# Antibody mutations against an archaeal MoaD/ThiS family protein

The site on this archaeal MoaD/ThiS family protein mixes acidic and basic side chains with exposed hydrophobic ones, across strands, loops and a helix. An antibody Fv must cover the nonpolar patches while compensating the charged groups it shields from water. All structures and binding effects here are predicted by computation, not measured in a laboratory.

Target: MLIMKIKLLYDRGEKIIEVDKDVKVRDILERAGINTETVIVKKDGNIVTEEEELKTGDIIEAVRIISGG

Starting Fv: VH: EVQLVESGGDLVKPGGSLKLSCAASGFKLRLYFTSWVRQTPDKRLEWVATISTYKAYTYYPDTVKGRFTISRDNAKNTLYLQMSSLKSEDTAMYYCTRRNTEFEDSGEAIDYWGQGTSVTVSS VL: NIMMTQSPSSLAVSAGEKVTMNCKSSQSLFDSNFGKQYLAWYQQKPGQSPKLLIYWASNRASGVPDRFTGSGSGTDFTLTISSVQTEDLAVYYCHQYLDPVGFTFGGGTKLEIK

In silico complex, binder last:
């Protein structure tokens, strides 16, 4: 299918993000209004880059980068 | 605030062509699935076309495939519907719509409709 | 194609009465991956565009009064108005939206107030 739904976990919340097929993690973050420089992204428990490829049903976790404060 | 404003509806003869516009404000078109939905004189609602997010993939039901083309201009934040080979059964109010992706607000439903633009195809 | 059938096609009631209208889909609207019923209800008042009332079968959209209740699952869905107000005069549409393409609407239920 040319349509993809991704579950995004961010700020203790869960959102369903719909995009066209063949987009990357950075596009999901943009759709969610998340600055890519403020988070580390995990897919299936593994840290991935913003260039990571996605498929329908993937669960993406965006974890805020906390710098001493 | 989110707004969708359609324009370009007119009276045309069968076999004619018409291009509808939808000016969007309050959100970027490339981030959302957006669609044209028409309401025929008998008040039935019918999906006409959808354009996807970043890649701008386009989708049509068989009733309009090959005759209608959905497109958008991201710089103008404007959605279009180019209609050709128009038939009397294309007579309808044409709505521009947005599908959202939010658990708490609208549950991925169509959450915004424009006010519509009227197309009449008649001899 | 998922066909949507609404009943009744029209009805008239007095203000303050309870109204129930039904919607049936030709296949299940449940998405097991996300656990949601992809059924929405729209209200269209005379001369206006459709307005979202209910999403995911039972969730009220923002600003929608408590008297509107959506229920059902799978293929059978109901919209109930517990105490009809004069401003509720409208056509009500059910809508399946499993995907952003190929979505369909019921034929509508016209509500009139005596």
């Amino acid at each position: 299918m040319l349509i993809m739904k991704i579950k995004l976990l961010y700020d203790r919340g869960e959102k369903i993000i719909e995009v066209d097929k063949d987009v990357k993690v950075r596009d999901i973050l943009e759709r969610a209004g998340i600055n890519t420089e403020t988070v580390i992204v995990k897919k299936d428990g593994n840290i991935v880059t913003e260039e990571e490829e996605l498929k329908t049903g993937d669960i993406i976790e965006a974890v805020r980068i906390i710098s001493g404060g | 605030e989110v707004q969708l404003v359609e324009s370009g509806g007119d009276l045309v003869k069968p076999g004619g062509s018409l291009k509808l516009s939808c000016a969007a404000s309050g959100f970027k078109l490339r981030l959302y699935f957006t669609s044209w939905v028409r309401q025929t004189p008998d008040k039935r609602l019918e999906w006409v076309a959808t354009i996807s997010t970043y890649k701008a993939y386009t989708y049509y039901p068989d009733t309009v495939k090959g005759r209608f083309t959905i497109s958008r201009d991201n710089a103008k934040n404007t959605l279009y519907l180019q209609m050709s080979s128009l038939k009397s059964e294309d007579t309808a109010m044409y709505y521009c719509t947005r599908r959202n992706t939010e658990f708490e607000d609208s549950g991925e439903a169509i959450d915004y409709w424009g006010q519509g633009t009227s197309v009449t195809v008649s001899s | 194609n998922i066909m949507m059938t609404q009943s009744p096609s029209s009805l008239a009631v007095s203000a303050g009465e309870k109204v129930t209208m039904n919607c049936k889909s030709s296949q299940s609207l449940f998405d097991s991956n996300f656990g949601k019923q992809y059924l929405a209800w729209y209200q269209q008042k005379p001369g206006q565009s459709p307005k979202l009332l209910i999403y995911w079968a039972s969730n009220r959209a923002s600003g929608v009064p408590d008297r509107f209740t959506g229920s059902g699952s799978g293929t059978d869905f109901t919209l109930t108005i517990s105490s009809v107000q004069t401003e509720d005069l409208a056509v009500y549409y059910c809508h399946q939206y499993l995907d952003p393409v190929g979505f369909t609407f019921g034929g509508g239920t016209k509500l009139e107030i005596k």

HC and LC denote the binder's heavy and light chains, each numbered sequentially. The starting Fv is the initial running best.

## The HC loops at the target's helix and Asp20

With HC arginine 30 to valine and tyrosine 32 to isoleucine, the interface is predicted to bind about the same, and the starting Fv stays. The salt bridge to target Glu30 disappears and packing against target Arg31 fades, suggesting that neither is essential.

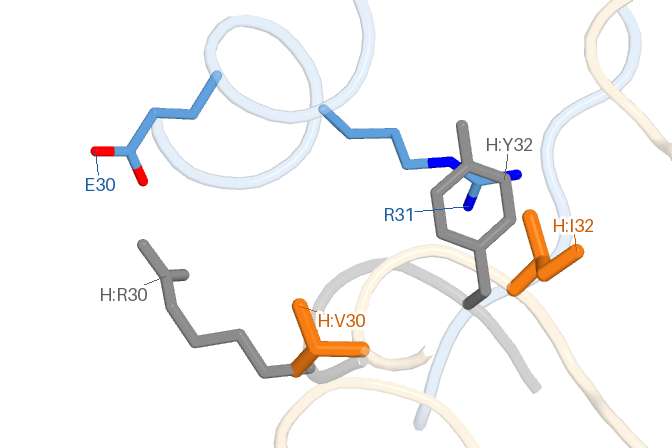
HC arginine 30 to valine and tyrosine 32 to isoleucine (old gray, new orange) beside target Glu30 and Arg31 (blue). In every panel, a dashed line is a polar contact in that particular model; a bond that most other predictions lack is treated as absent in the text.

HC threonine 53 to arginine with tyrosine 59 to tryptophan produces far looser predicted binding than the running best. HC Thr53 hydrogen-bonds to target Asp20, and HC Tyr59 rests against target Leu2. The candidate cannot be placed reliably, so crowding is only a possible cause.

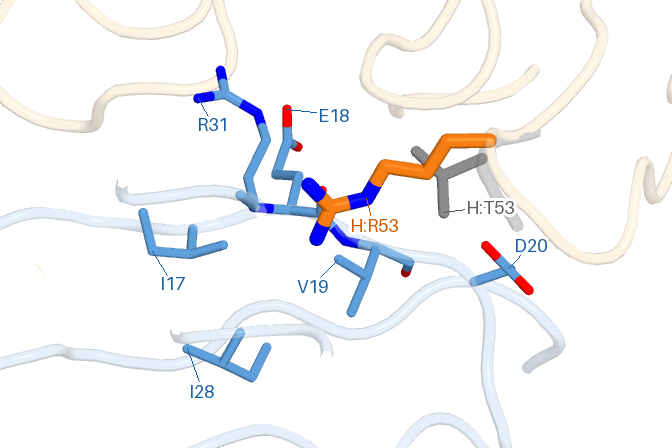
HC threonine 53 to arginine, overlaid on the earlier pose, near target Glu18, Val19 and Asp20.

For HC tyrosine 32 to serine with serine 52 to arginine, binding is expected to deteriorate sharply. The original residues lie against target Arg31 and Asp20, respectively. The new geometry is uncertain, but arginine may not fit the serine's space despite its complementary charge.

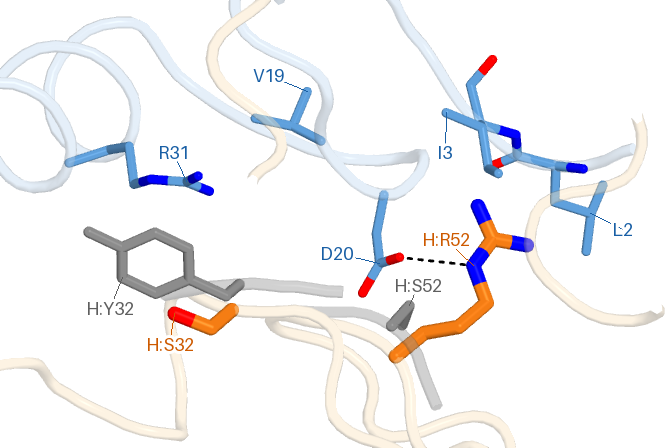
HC serine 52 to arginine and tyrosine 32 to serine near target Asp20 and Arg31.

HC threonine 101 to proline with glutamate 104 to serine is predicted to be affinity-lowering. HC Thr101 touches target Ile17, while HC Glu104 has no stable partner. Proline could distort the loop, though no dependable structure supports this.

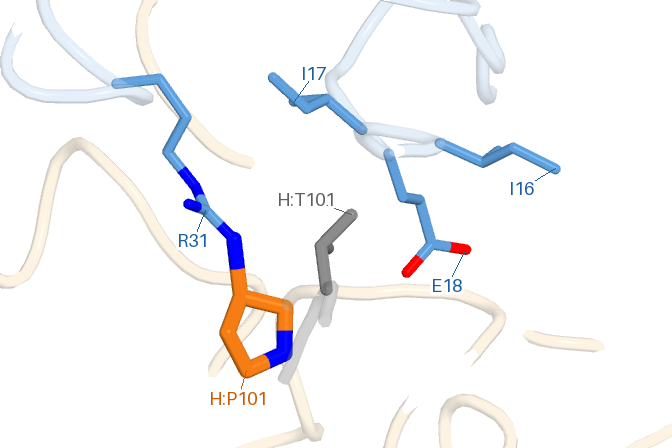
HC threonine 101 to proline near target Ile17, Glu18 and Arg31.

Given HC tyrosine 54 to arginine and tyrosine 59 to threonine, the Fv is expected to bind worse. HC Tyr54 covers target Val23 and Asp27 and hydrogen-bonds to Glu30, while HC Tyr59 meets target Leu2. Lost aromatic packing is a plausible cause, although the new contacts are unresolved.

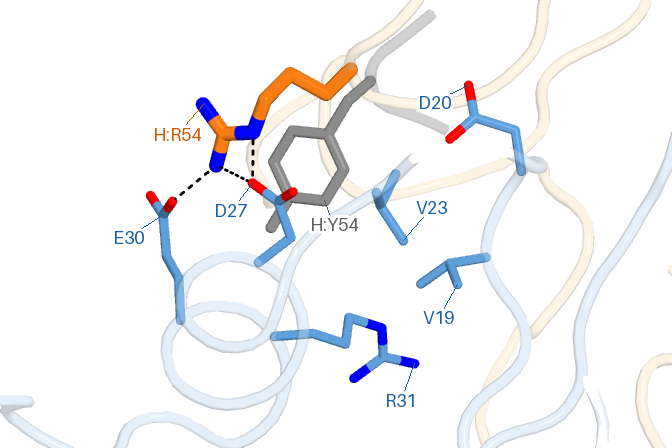
HC tyrosine 54 to arginine near target Val23, Asp27 and Glu30.

For HC tyrosine 54 to valine with asparagine 100 to arginine, computed affinity declines. No clear binding mode emerges. Valine may be too short to replace the ring, and arginine adds bulk and charge where asparagine only grazes target Glu18 and Arg31.

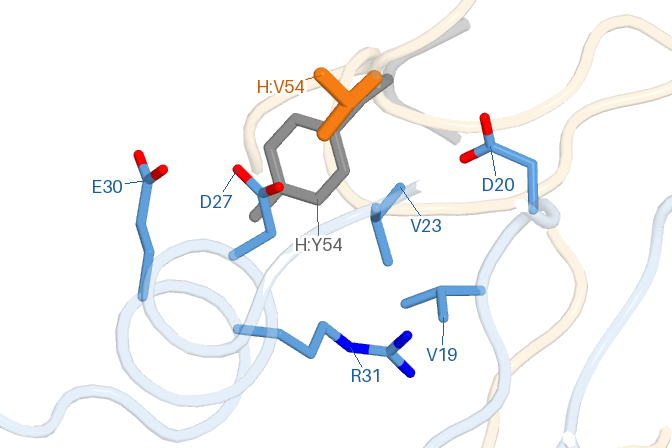
HC tyrosine 54 to valine near target Val23, Asp27 and Glu30.

## Aromatic contacts and their polar neighbors

With LC aspartate 31 to serine and phenylalanine 34 to isoleucine, the modelled interface binds far worse. LC Phe34 lies across target Lys5 and Ile16, with LC Asp31 just reaching that lysine. Losing the ring or the charge could matter, but the candidate's placement is uncertain.

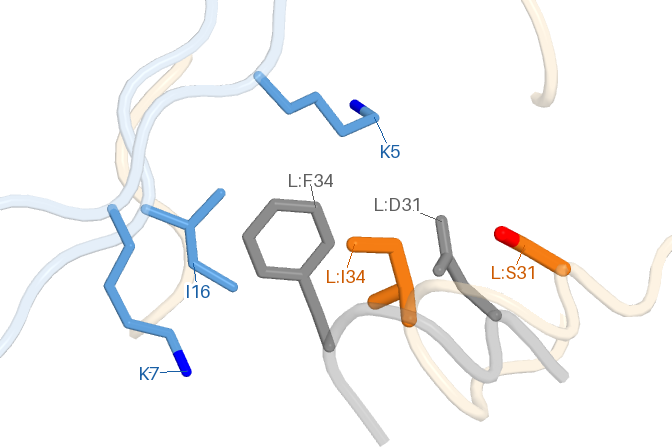
LC aspartate 31 to serine and phenylalanine 34 to isoleucine near target Lys5, Lys7 and Ile16.

HC phenylalanine 33 to arginine with threonine 53 to phenylalanine produces looser predicted binding. It removes a ring covering target Ile3, Glu18 and Val19, and a hydroxyl bonded to target Asp20. Either loss may contribute, and the resulting arrangement is unclear.

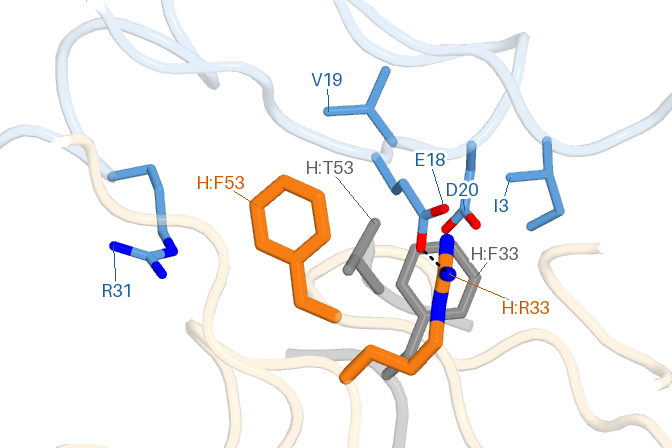
HC phenylalanine 33 to arginine and threonine 53 to phenylalanine near target Ile3, Glu18 and Asp20.

For HC tyrosine 54 to phenylalanine with tyrosine 57 to glutamate, predicted binding is essentially unchanged, and the pair is not kept. HC Phe54 retains packing on the target helix and the backbone bond to target Asp20, so the hydroxyl appears dispensable. HC Glu57 loses contact with target Leu2 and Asp20, perhaps offset by LC Val101 reaching that leucine.

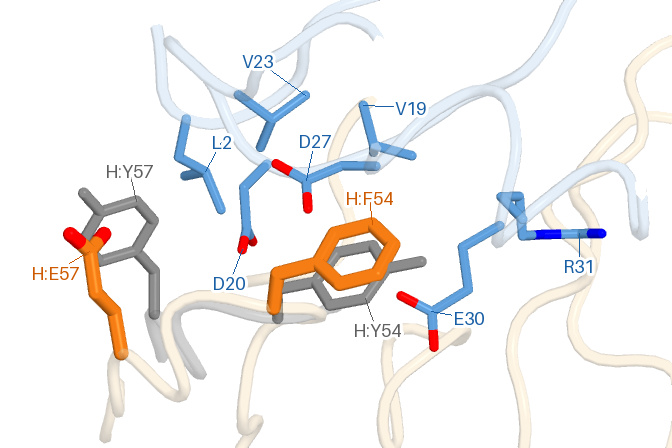
HC tyrosine 54 to phenylalanine and tyrosine 57 to glutamate near target Leu2, Asp20 and Asp27.

HC tyrosine 54 to phenylalanine with threonine 101 to aspartate is predicted to be strongly affinity-enhancing and becomes the running best. HC Phe54 rests on target Asp27 and Glu30, while HC position 101 exchanges packing on target Ile17 for a salt bridge to target Arg31. That charge pairing is a likely contributor, although neither mutation is tested alone.

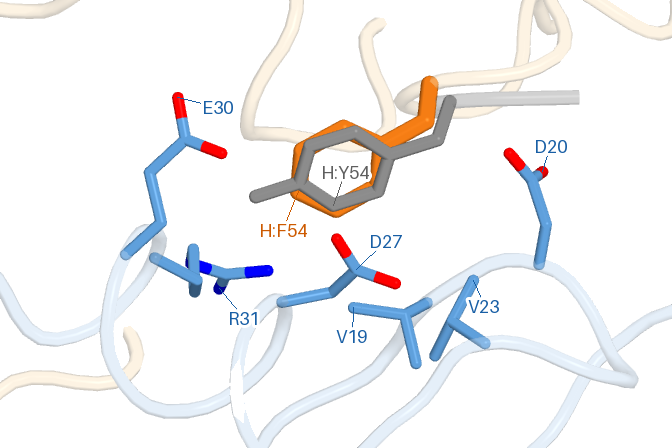
HC tyrosine 54 to phenylalanine near target Asp20, Asp27 and Glu30.

## CDR-H1 at the helix, and the LC edge

Given HC leucine 31 to valine and LC tyrosine 38 to serine, the Fv is expected to bind far worse than the new running best. Valine keeps leucine's contacts with target Glu30 and Arg31, and serine loses only glancing contact with target Lys5 and Ile16. The contacts do not explain so large a drop.

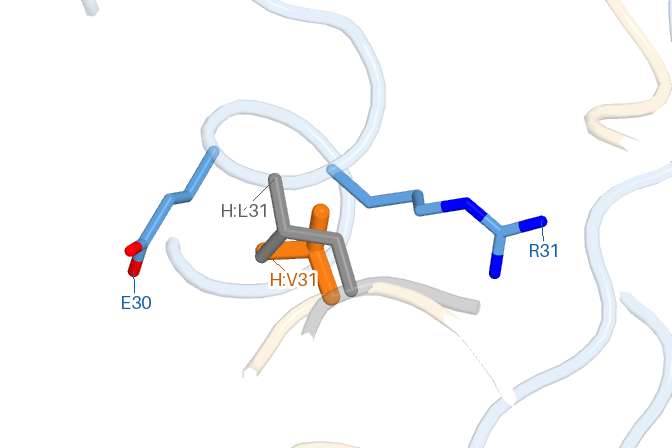
HC leucine 31 to valine beside target Glu30 and Arg31.

For HC leucine 31 to glutamate with LC valine 101 to isoleucine, computed affinity declines steeply. HC Glu31 loses the backbone bond to target Arg31 and sits near target Glu30, probably repelling it. LC position 101 also shifts from target Met1 and Ile3 to Leu2.

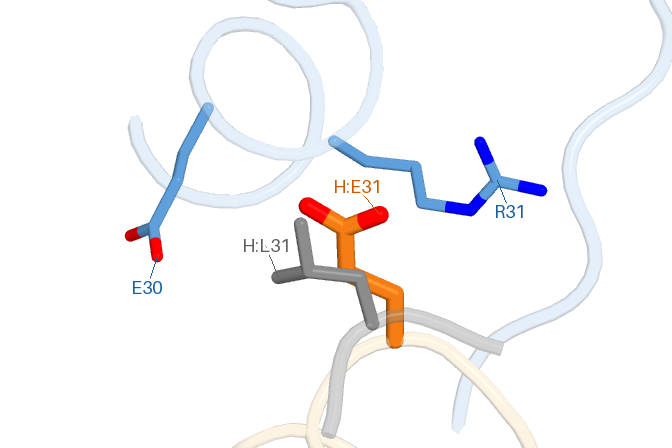
HC leucine 31 to glutamate beside target Glu30 and Arg31.

## CDR-H3 and the LC loops along the strands

With HC glutamate 102 to aspartate and glutamate 104 to aspartate, the modelled interface binds better, and both mutations are carried forward. HC Asp102 brushes target Arg31 as well as Lys15, and HC Asp104 comes just within reach of target Glu14. Such faint contacts leave the gain largely unexplained.

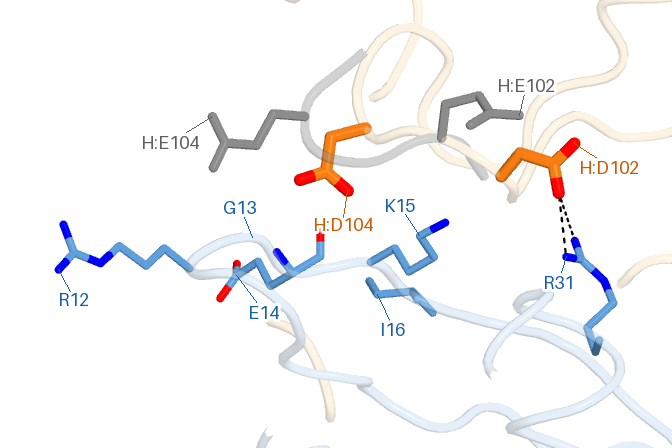
HC glutamates 102 and 104 to aspartate near target Glu14, Lys15 and Arg31.

HC arginine 99 to proline with glutamate 108 to proline produces tighter predicted binding and becomes the running best. The arginine bridges to target Glu18 and the glutamate to target Lys5, but each also lies near the other's partner, a like charge. Afterward, HC Pro99 has no lasting contact, HC Pro108 rests on target Glu18, and HC Asp101 gains a salt bridge to target Lys15. Reduced repulsion or a stiffer loop may outweigh the lost bridges.

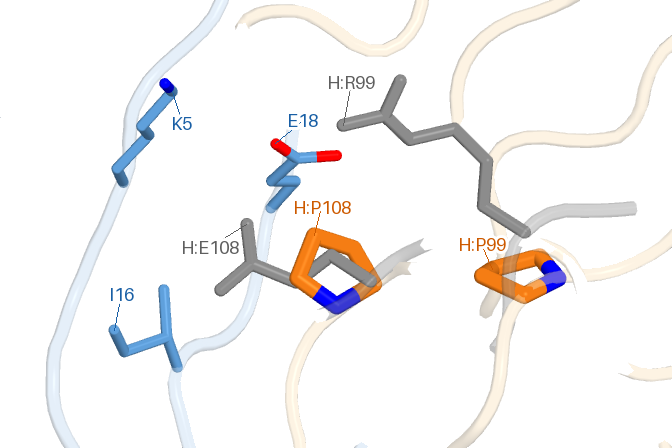
HC arginine 99 and glutamate 108 to proline near target Lys5, Ile16 and Glu18.

For HC tyrosine 57 to leucine with LC phenylalanine 34 to tyrosine, predicted binding stays about level, and the running best stands. Leucine preserves contact with target Leu2. The new hydroxyl bonds to the target backbone at Lys5, Lys7, Gly57 and Asp58, perhaps only repaying the cost of displacing water.

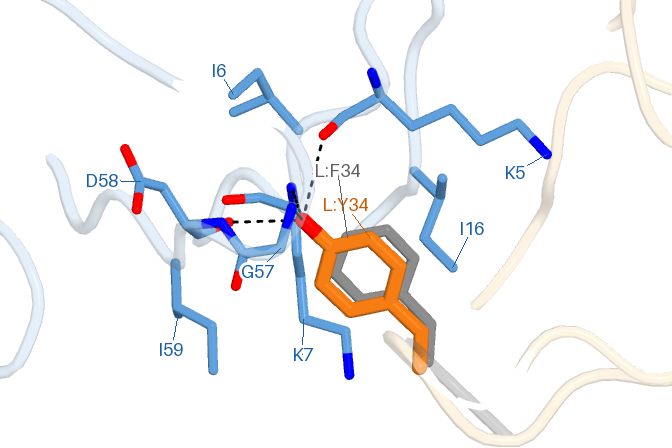
LC phenylalanine 34 to tyrosine near target Lys5, Lys7, Gly57 and Asp58.

HC aspartate 101 to leucine with LC proline 100 to glycine is predicted to be strongly affinity-lowering. Leucine still touches target Arg31 but cannot form aspartate's salt bridges to it and target Lys15. Glycine gives up proline's packing on target Ile3 and Glu18, so both mutations may contribute.

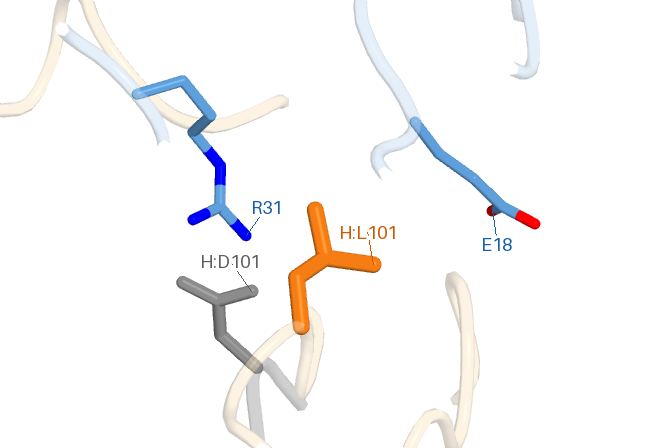
HC aspartate 101 to leucine, with the old binder overlaid on the new pose, near target Glu18 and Arg31.

Given HC aspartate 101 to tyrosine and phenylalanine 103 to leucine, the Fv is expected to bind far worse. Tyrosine keeps the backbone bond to target Lys15, but the salt bridges again vanish. Leucine fails to hold the ring's contacts with target Leu8, Tyr10, Glu14, Lys15 and Ala32, plausibly adding to the loss.

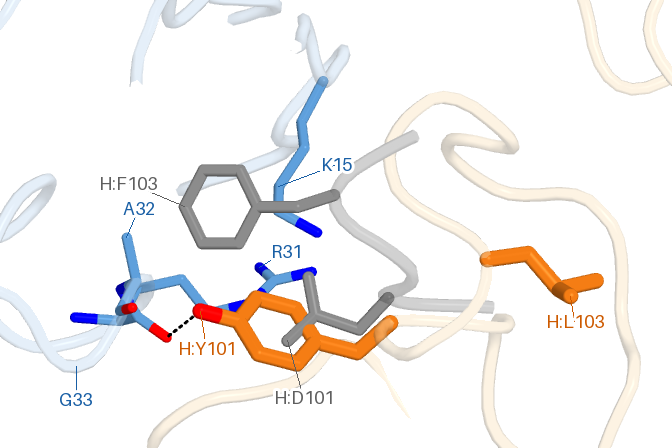
HC aspartate 101 to tyrosine and phenylalanine 103 to leucine, with the old binder overlaid on the new pose, near target Lys15, Arg31 and Ala32.

## The whole interface

The best design overall carries HC tyrosine 54 to phenylalanine, threonine 101 to aspartate, glutamates 102 and 104 to aspartate, and arginine 99 and glutamate 108 to proline. It is predicted to bind far better than the starting Fv, through a confidently modelled interface.

Final Fv: VH: EVQLVESGGDLVKPGGSLKLSCAASGFKLRLYFTSWVRQTPDKRLEWVATISTFKAYTYYPDTVKGRFTISRDNAKNTLYLQMSSLKSEDTAMYYCTRPNDDFDDSGPAIDYWGQGTSVTVSS VL: NIMMTQSPSSLAVSAGEKVTMNCKSSQSLFDSNFGKQYLAWYQQKPGQSPKLLIYWASNRASGVPDRFTGSGSGTDFTLTISSVQTEDLAVYYCHQYLDPVGFTFGGGTKLEIK

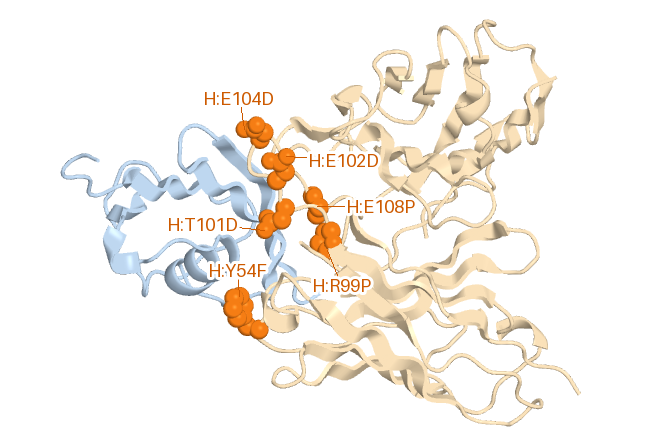
The final complex, with the target pale blue, the binder pale orange and the mutated side chains as orange spheres.

The predictions favor an aspartate at HC 101 between target Lys15 and Arg31, short acids at HC 102 and 104, and prolines in place of the charged pair at HC 99 and 108. They favor aromatic packing by HC 33, HC 103 and LC 34 on the target's strands and by HC 54 on its helix. Small hydroxyl side chains at HC 52 and 53 suit target Asp20, while HC Leu31 and LC Pro100 supply nonpolar contact. HC 30 and 57 appear more tolerant.

Because every candidate pairs mutations, these preferences remain inferences. The predictions disfavor bulky replacements at HC 52 and 53, an acid facing target Glu30, loss of the central aromatic rings, and large uncharged residues at HC 101.